Designing a minibinder for a cyanobacterial GAF domain

The target is a GAF domain-containing protein from Cyanophyceae, possibly just one domain of it.

Target sequence: MVFWGDYTGQPMPYRGWNAVVASEQNGTKTRLTATFNRLLEWLRDYMSVDTVTLLLPVADLQSLAVQATIGLEEEITQQIRIPIGRGIAGHIAASVEPMMVNNLSAVEVVSPILHQKGLRSLVGVPLPVEEGVIGVLHVGNFKSHNFTERDVQQLQLIAHRLGLIIADARL

Starting binder: MLNPKDRPFTPSQLKKFRKLVDGHLEYAMKDEALPDTEENRKEKERLYKEFKKKAKKIIKEMDEEDEQQ

In silico complex, binder last:
């Protein structure tokens, strides 16, 4: 029998990955962290966006923490947590639906870093890792910007691939 | 008329974009698997150049599909 997104007897790396800064402090560079950073840098350039951010649920599954980012590094160093169901990322994780925000001034924002950095627009997609474990991938601009269906398609495809890799790495 | 790059991907472009993403991930994993030593420097450069050539080709094909509507 094959379980979708289940545990296969391996420690859940996500739970062992739960510290937002653990890989940096351990001196151990997981090749997945480096791989994700390279992919996010490429995506920033390819989509011509200012920020790219990957969030994953913390171990208790009550909030999201930033796992990797280009442009919002303060969210990692300040250990920002986004409650599921709150703010932009939290709503995406709860609804499992994409979200486009052309003007961040008009919506609830939990992370003060988004405003402090001047983020004006954002498009995000859910990142399914396994049943009940939904992360978020989003991109943003420092100017108001009309994201398109192509932007959503690109993010959804990348988020799907990352989710599978994250799940597999826990096996 | 919309800018071609603002239209949704065609099914063919989606498949190519998937290959582009998978290729980038594969390259990054292979490069990270090689210790960052002087002995491995030429192999790391070869992997990068091979990946860049493949990625450029895929992007060019997707751009050509945008132009062919």
């Amino acid at each position: 029998m094959v379980f979708w997104g289940d545990y296969t007897g391996q420690p859940m790396p996500y739970r062992g990955w739960n510290a937002v800064v653990a890989s940096e402090q351990n001196g151990t560079k997981t090749r997945l962290t480096a791989t994700f950073n390279r992919l996010l840098e490429w995506l920033r350039d390819y989509m011509s966006v200012d920020t790219v951010t990957l969030l994953l649920p913390v171990a208790d599954l009550q909030s999201l923490a930033v796992q990797a980012t280009i442009g919002l590094e303060e969210e990692i160093t300040q250990q920002i947590r986004i409650p599921i169901g709150r703010g932009i990322a939290g709503h995406i994780a709860a609804s499992v639906e994409p979200m486009m925000v052309n003007n961040l001034s008009a919506v609830e924002v939990v992370s003060p870093i988004l405003h402090q950095k001047g983020l004006r627009s954002l498009v995000g997609v859910p990142l399914p890792v396994e049943e009940g474990v939904i992360g978020v991938l989003h991109v943003g601009n420092f100017k108001s910007h009309n994201f398109t269906e192509r932007d959503v398609q690109q993010l959804q495809l990348i988020a799907h691939r990352l989710g599978l890799i994250i799940a597999d790495a826990r096996l | 008329m919309l800018n071609p790059k603002d239209r949704p991907f065609t099914p063919s472009q989606l498949k190519k974009f998937r290959k582009l993403v998978d290729g980038h991930l594969e390259y990054a994993m292979k490069d990270e698997a090689l210790p960052d030593t002087e002995e491995n420097r030429k192999e790391k450069e070869r992997l990068y150049k091979e990946f860049k050539k493949k990625a450029k080709k895929i992007i060019k094909e997707m751009d050509e599909e945008d132009e062919q509507q």

The site is mostly helical, spanning target residues R31 to Y46 and E149 to I165. The 69-residue binder meets it mainly with an N-terminal loop and the first of two helices. All structures and binding outcomes here are computed predictions, not assay results.

Each step makes substitutions in the template, the best binder so far, and is compared with it.

1. Q: Is the interaction with the target likely to be reinforced by K5→P and D31→E? A: No, likely badly undermined. No reliable pose emerges. In the template, loop residue K5 only grazes target R150, while D31 on the first helix forms a salt bridge with target R38. Either substitution could be responsible.

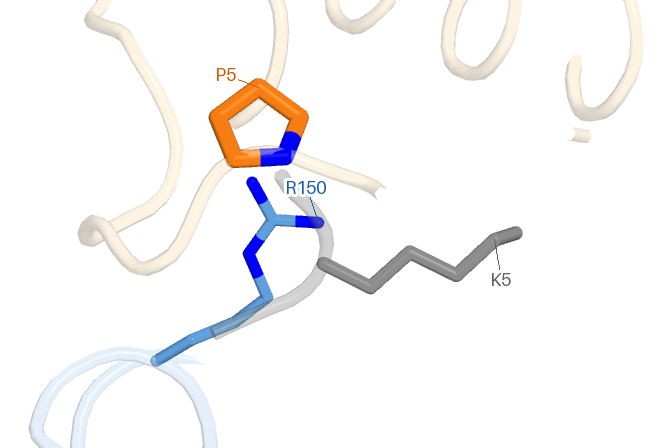
K5→P near target R150, overlaid on the template's pose, with the old side chain gray, the new one orange and target residues blue. Throughout, dashed lines are the polar contacts of just the one model drawn; the text goes by what most predictions agree on, which may be fewer bonds.

2. Q: How would you describe the impact of R7→A and Y27→Q on binding? A: Strongly negative, most likely. The model cannot place this variant with confidence. Loop residue R7 hydrogen-bonds to target R150 through backbone, and Y27 only brushes target R38, so the contacts offer little explanation.

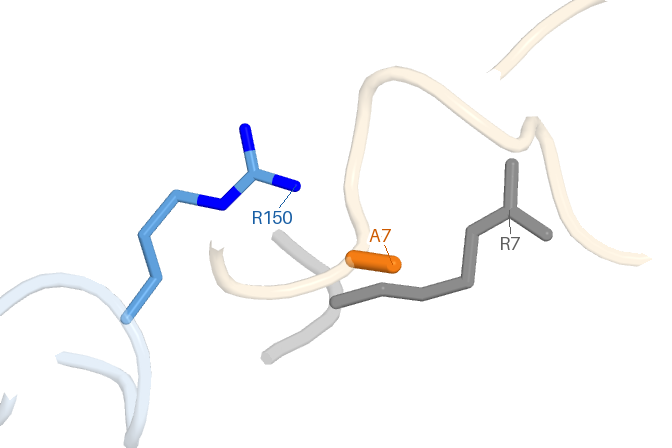
R7→A near target R150, overlaid on the template's pose.

3. Q: Should I prioritize F9→M, R18→E, M29→L and F51→Y when choosing which binders to make? A: Yes, predicted binding rises. M9 keeps the loop's contacts with target R150, Q153 and Q154. E18 reverses a charge, gaining a salt bridge to target R161, and position 29 moves from target I165 to T35. On the second helix, Y51's added hydroxyl allows a hydrogen bond to target W42. No single substitution can take the credit, and all four enter the template.

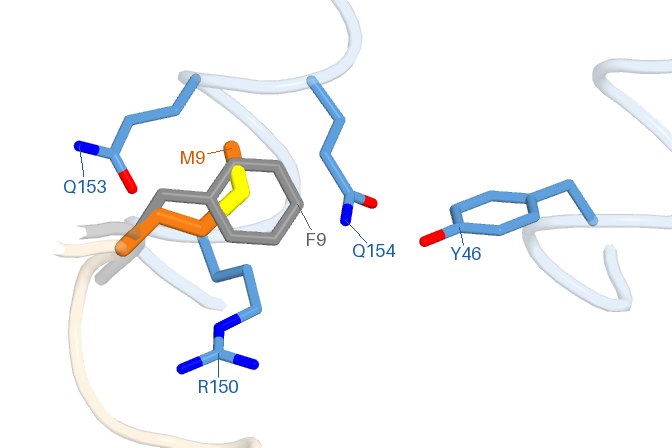
F9→M among target Y46, R150, Q153 and Q154.

4. Q: Would P8→L and A28→L be a gain or a loss for binding? A: Neither, by prediction. L8 adds target Q153 to proline's contact with E149, and L28 reaches beyond target R38 to W17 and L39. Losses elsewhere, including binder H24's hydrogen bond to the target R38 backbone, may offset this. The template stays.

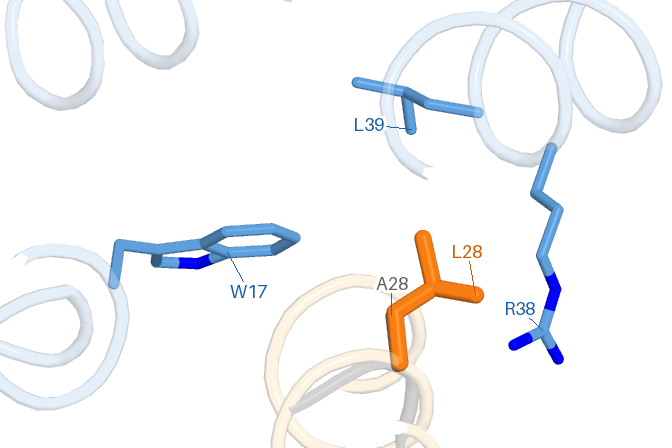
A28→L beside target W17, R38 and L39, with the old binder overlaid on the new pose.

5. Q: Are D6→N and V21→L likely to reinforce the interaction? A: No, it is likely left as is. N6 rests on target T148 as aspartate does. The longer L21 keeps target W42, L157 and I158 and adds R161, while binder E18 stops packing there. Neither is kept.

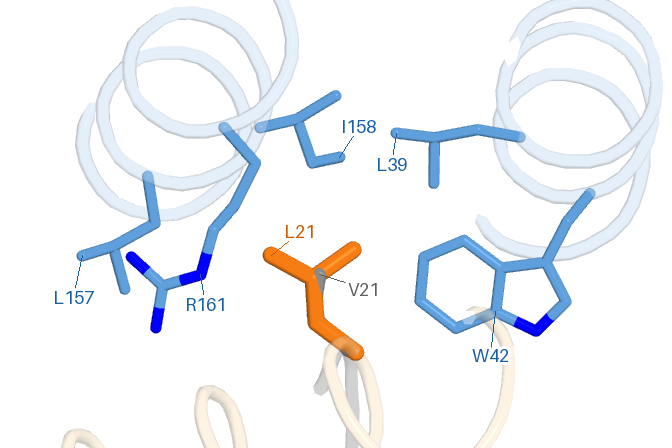
V21→L among target L39, W42, L157, I158 and R161.

6. Q: What impact do E18→Y and D22→Q have on binding? A: Negative, most likely. These neighbors on the first helix give up their salt bridges to target R161. Y18 still lies against target L157 and Q22 hydrogen-bonds to R161, but neutral groups may be weaker partners for that arginine.

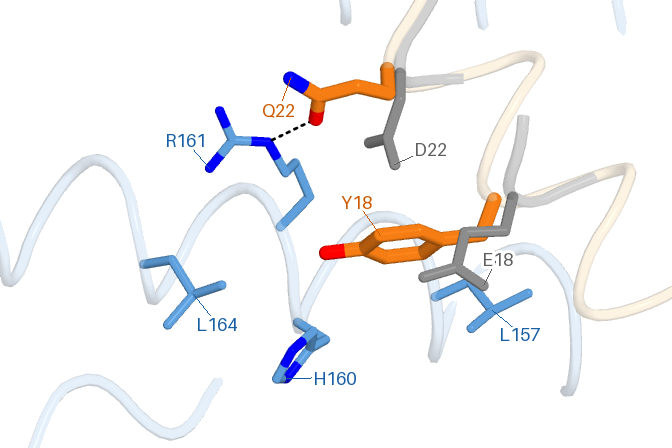
E18→Y and D22→Q facing target L157, H160, R161 and L164.

7. Q: Should I prioritize K5→E, D6→F, E18→K and Y27→D? A: No, predicted binding falls sharply. There is no dependable pose to inspect. K18 replaces an acidic partner of target R161 with a like charge, but the changes in the loop by target T148, or at Y27 by target R38, could matter as much.

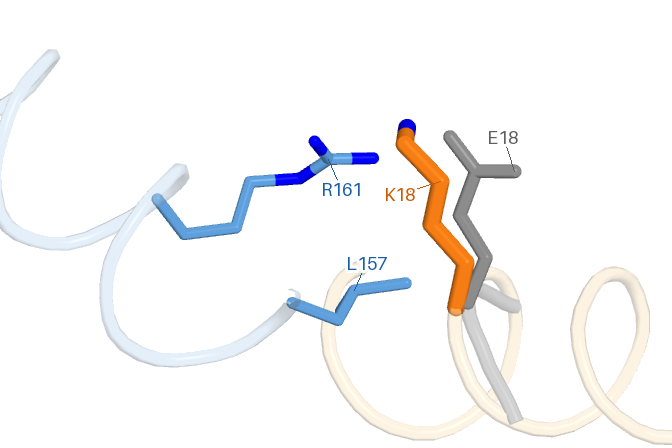
E18→K near target L157 and R161, overlaid on the template's pose.

8. Q: Would H24→L and A28→L be a gain or a loss? A: A predicted gain. L24 gives up histidine's hydrogen bond to the target R38 backbone but stays against L39 and W42. One helical turn along, L28 covers target T35, R38 and L39, where alanine reaches only R38. A continuous nonpolar face probably suits this patch. Since A28→L brings no net gain in step 4, the benefit may depend on L24. Both join the template.

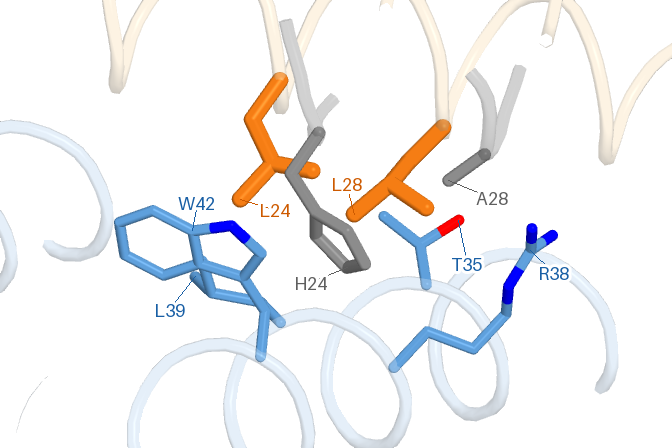
H24→L and A28→L against target T35, R38, L39 and W42.

9. Q: Is binding likely to be reinforced by P8→N, F17→A, Y27→W and L28→I? A: No, likely severely undermined. F17 sits among target Y46, Q154, L157 and I158, whereas alanine only skims L157, plausibly leaving a hole. W27 loses tyrosine's hydrogen bond to target R38, I28 loses target T35, and N8 trades target E149 for Q153 as the binder shifts.

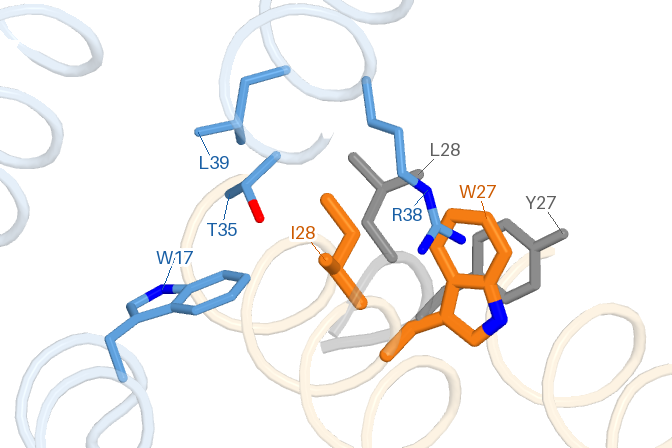
L28→I and Y27→W near target W17, T35, R38 and L39.

10. Q: How would you describe the impact of E18→R, G23→A, L24→H and L29→M? A: Negative, most likely. Three of these restore starting residues. R18 loses the salt bridge to target R161, H24 keeps target W42 but loses L39, and M29 swaps target T35 for I165. Position 23 has no lasting target contact either way.

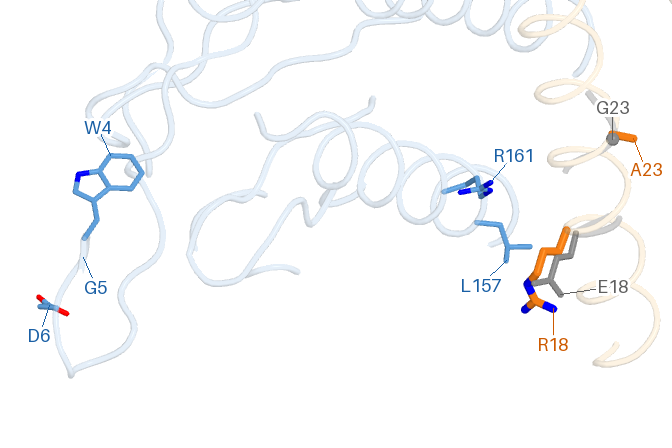
E18→R and G23→A with target W4, G5, D6, L157 and R161.

11. Q: Should I prioritize K15→I, F17→L, K19→V and D31→E? A: No, modelled binding falls. L17 keeps most of phenylalanine's partners but misses target I158. V19 picks up target W4, E31 preserves the salt bridge to target R38, and position 15 stays off the interface. The pose moves and the binder's loop loses contacts, perhaps because leucine fills its site less well.

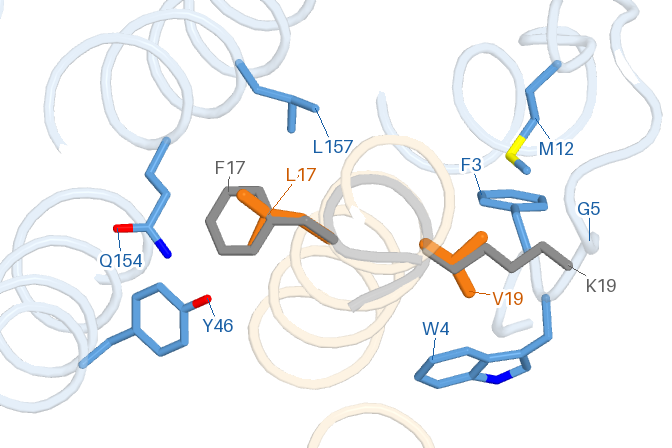
F17→L and K19→V near target W4, Y46, Q154 and L157, with the old binder overlaid on the new pose.

12. Q: Would P8→W, M9→L, F17→V and L28→T be a gain or a loss? A: A large predicted loss, with no trustworthy pose. V17 and T28 shrink side chains that pack around target I158 and L39 respectively, which may weaken both ends of the helix's contact face. The loop changes by target E149 and R150 could also contribute.

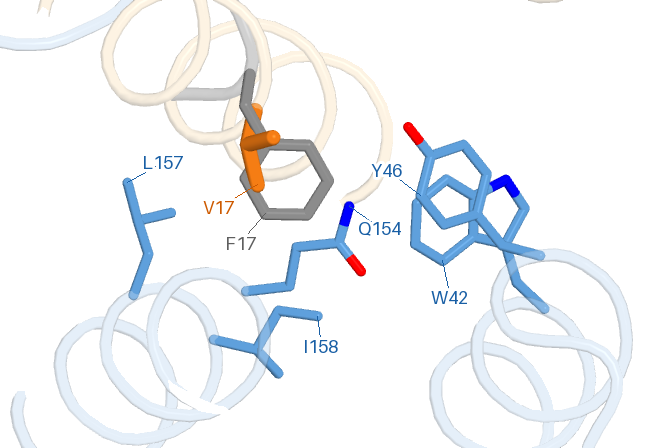
F17→V among target W42, Y46, Q154, L157 and I158, overlaid on the template's pose.

13. Q: Are F17→L, L29→K, E32→D and K54→M likely to reinforce the interaction? A: No, they likely undermine it. L17 again misses target I158, with a shifted pose and fewer loop contacts, echoing step 11. K29 leaves target T35, while D32 hydrogen-bonds to it and retains the salt bridge to target R38. Position 54 remains off the interface.

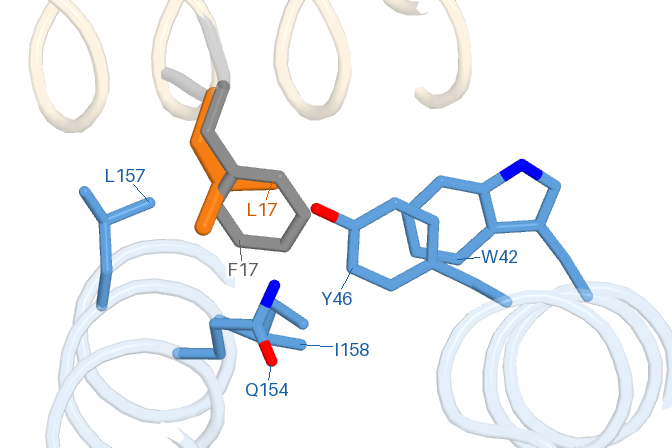
F17→L among target W42, Y46, Q154, L157 and I158.

14. Q: What impact do D22→S and L29→F have? A: Negative, most likely. F29 extends from target T35 to F36, L162 and I165, but the short, neutral S22 loses the salt bridge to target R161, and the binder shifts. The extra packing may not repay the lost charge pair, or the ring itself may displace the helix.

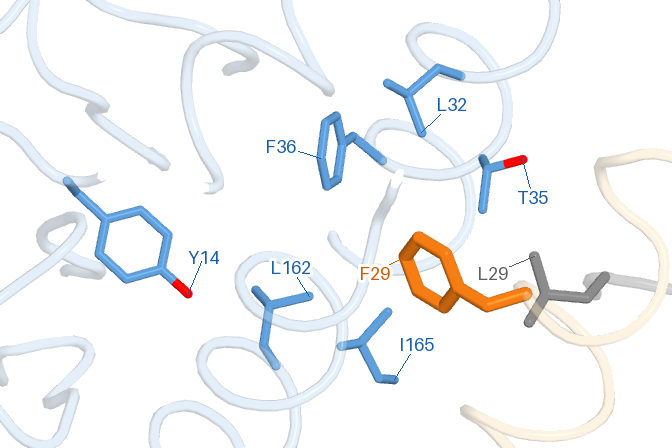
L29→F among target Y14, L32, T35, F36, L162 and I165.

15. Q: Should I prioritize P8→H and K54→L? A: No, expected binding falls. H8 keeps target E149 and adds Q153, and position 54 still makes no stable contact. Those contacts do not explain the drop, though elsewhere binder L24 loses target L39 and binder Y51 loses its hydrogen bond to target W42.

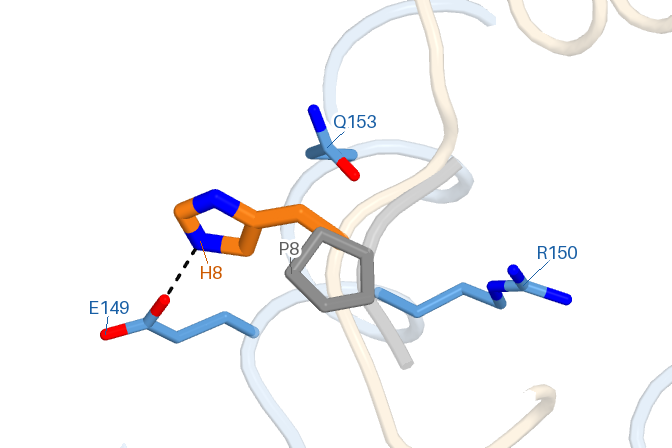
P8→H beside target E149, R150 and Q153.

16. Q: Would M9→R, Q13→N, E18→V and E32→S be a gain or a loss? A: A large predicted loss. R9 hydrogen-bonds to target Y46 and Q154 but brings positive charge close to R150. V18 and S32 give up salt bridges to target R161 and R38, and N13 loses a faint contact with target R150. The pose changes, plausibly because the charges now match poorly.

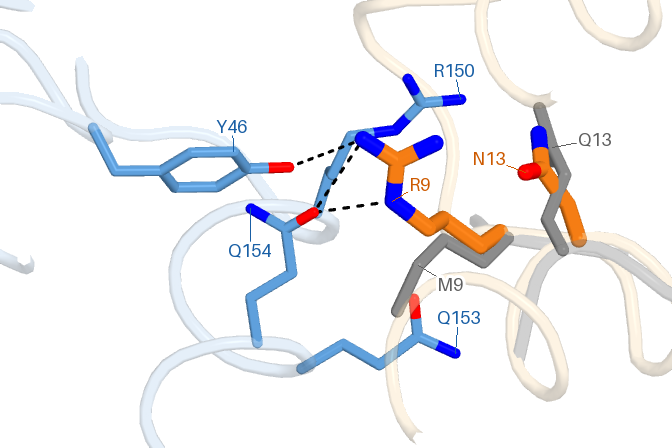
M9→R and Q13→N near target Y46, R150, Q153 and Q154, with the old binder overlaid on the new pose.

17. Q: Is the interaction likely to be reinforced by K15→R and E18→R? A: No, likely left as is. Position 15 stays clear of the target, and R18 keeps target L157 while losing the salt bridge to R161. That bridge therefore looks dispensable, so the losses in steps 6, 7, 10 and 16 cannot simply be blamed on position 18. The template stays.

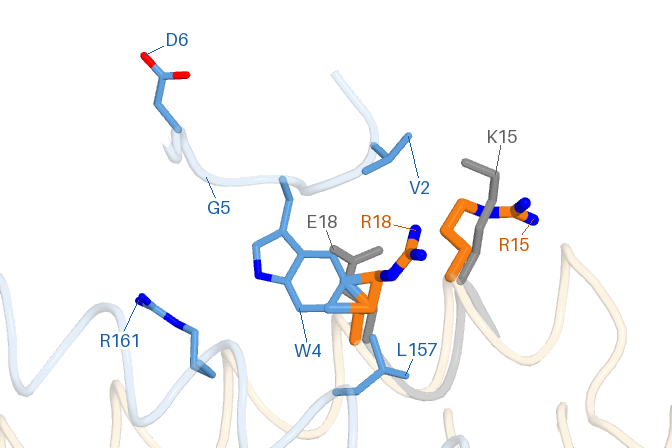
E18→R and K15→R with target V2, W4, G5, D6, L157 and R161.

The best design is the template from step 8, carrying F9→M, R18→E, H24→L, A28→L, M29→L and F51→Y. It is predicted to bind far better than the start, with a confidently modelled interface.

Final binder: MLNPKDRPMTPSQLKKFEKLVDGLLEYLLKDEALPDTEENRKEKERLYKEYKKKAKKIIKEMDEEDEQQ

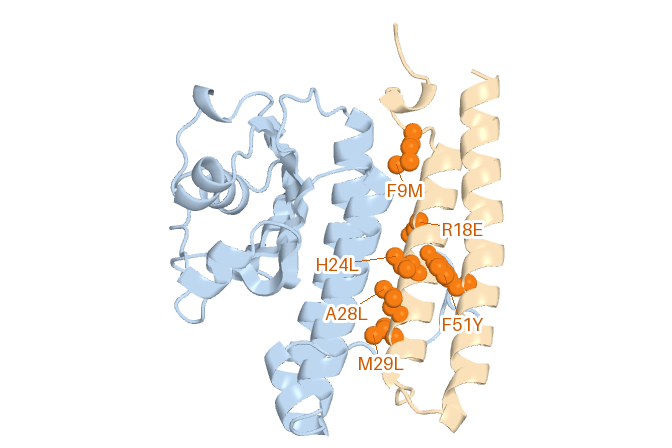
The final complex, with the target pale blue, the binder pale orange and side chains that differ from the start as orange spheres.

So what does this target want? Because substitutions come in groups, preferences at single positions are inferences. The predictions favor a nonpolar face on the binder's first helix: phenylalanine at 17 against target Y46, L157 and I158, valine or leucine at 21, and leucines at 24, 25, 28 and 29 along target T35, L39, W42 and I165.

Around that face, they favor acidic side chains opposite the target's arginines: binder D22 for R161, D31 and E32 for R38, and D66 for R150. Position 18 is more forgiving, accepting glutamate or arginine. The favored design also hydrogen-bonds binder Y27 to target R38 and binder Y51 to target W42, while its loop lays M9 against target R150, Q153 and Q154.

The predictions argue against shrinking binder F17, neutralizing D22 or placing a positive charge at position 9. Extra contacts alone are no reason to keep a substitution, especially if the binder shifts and loses others.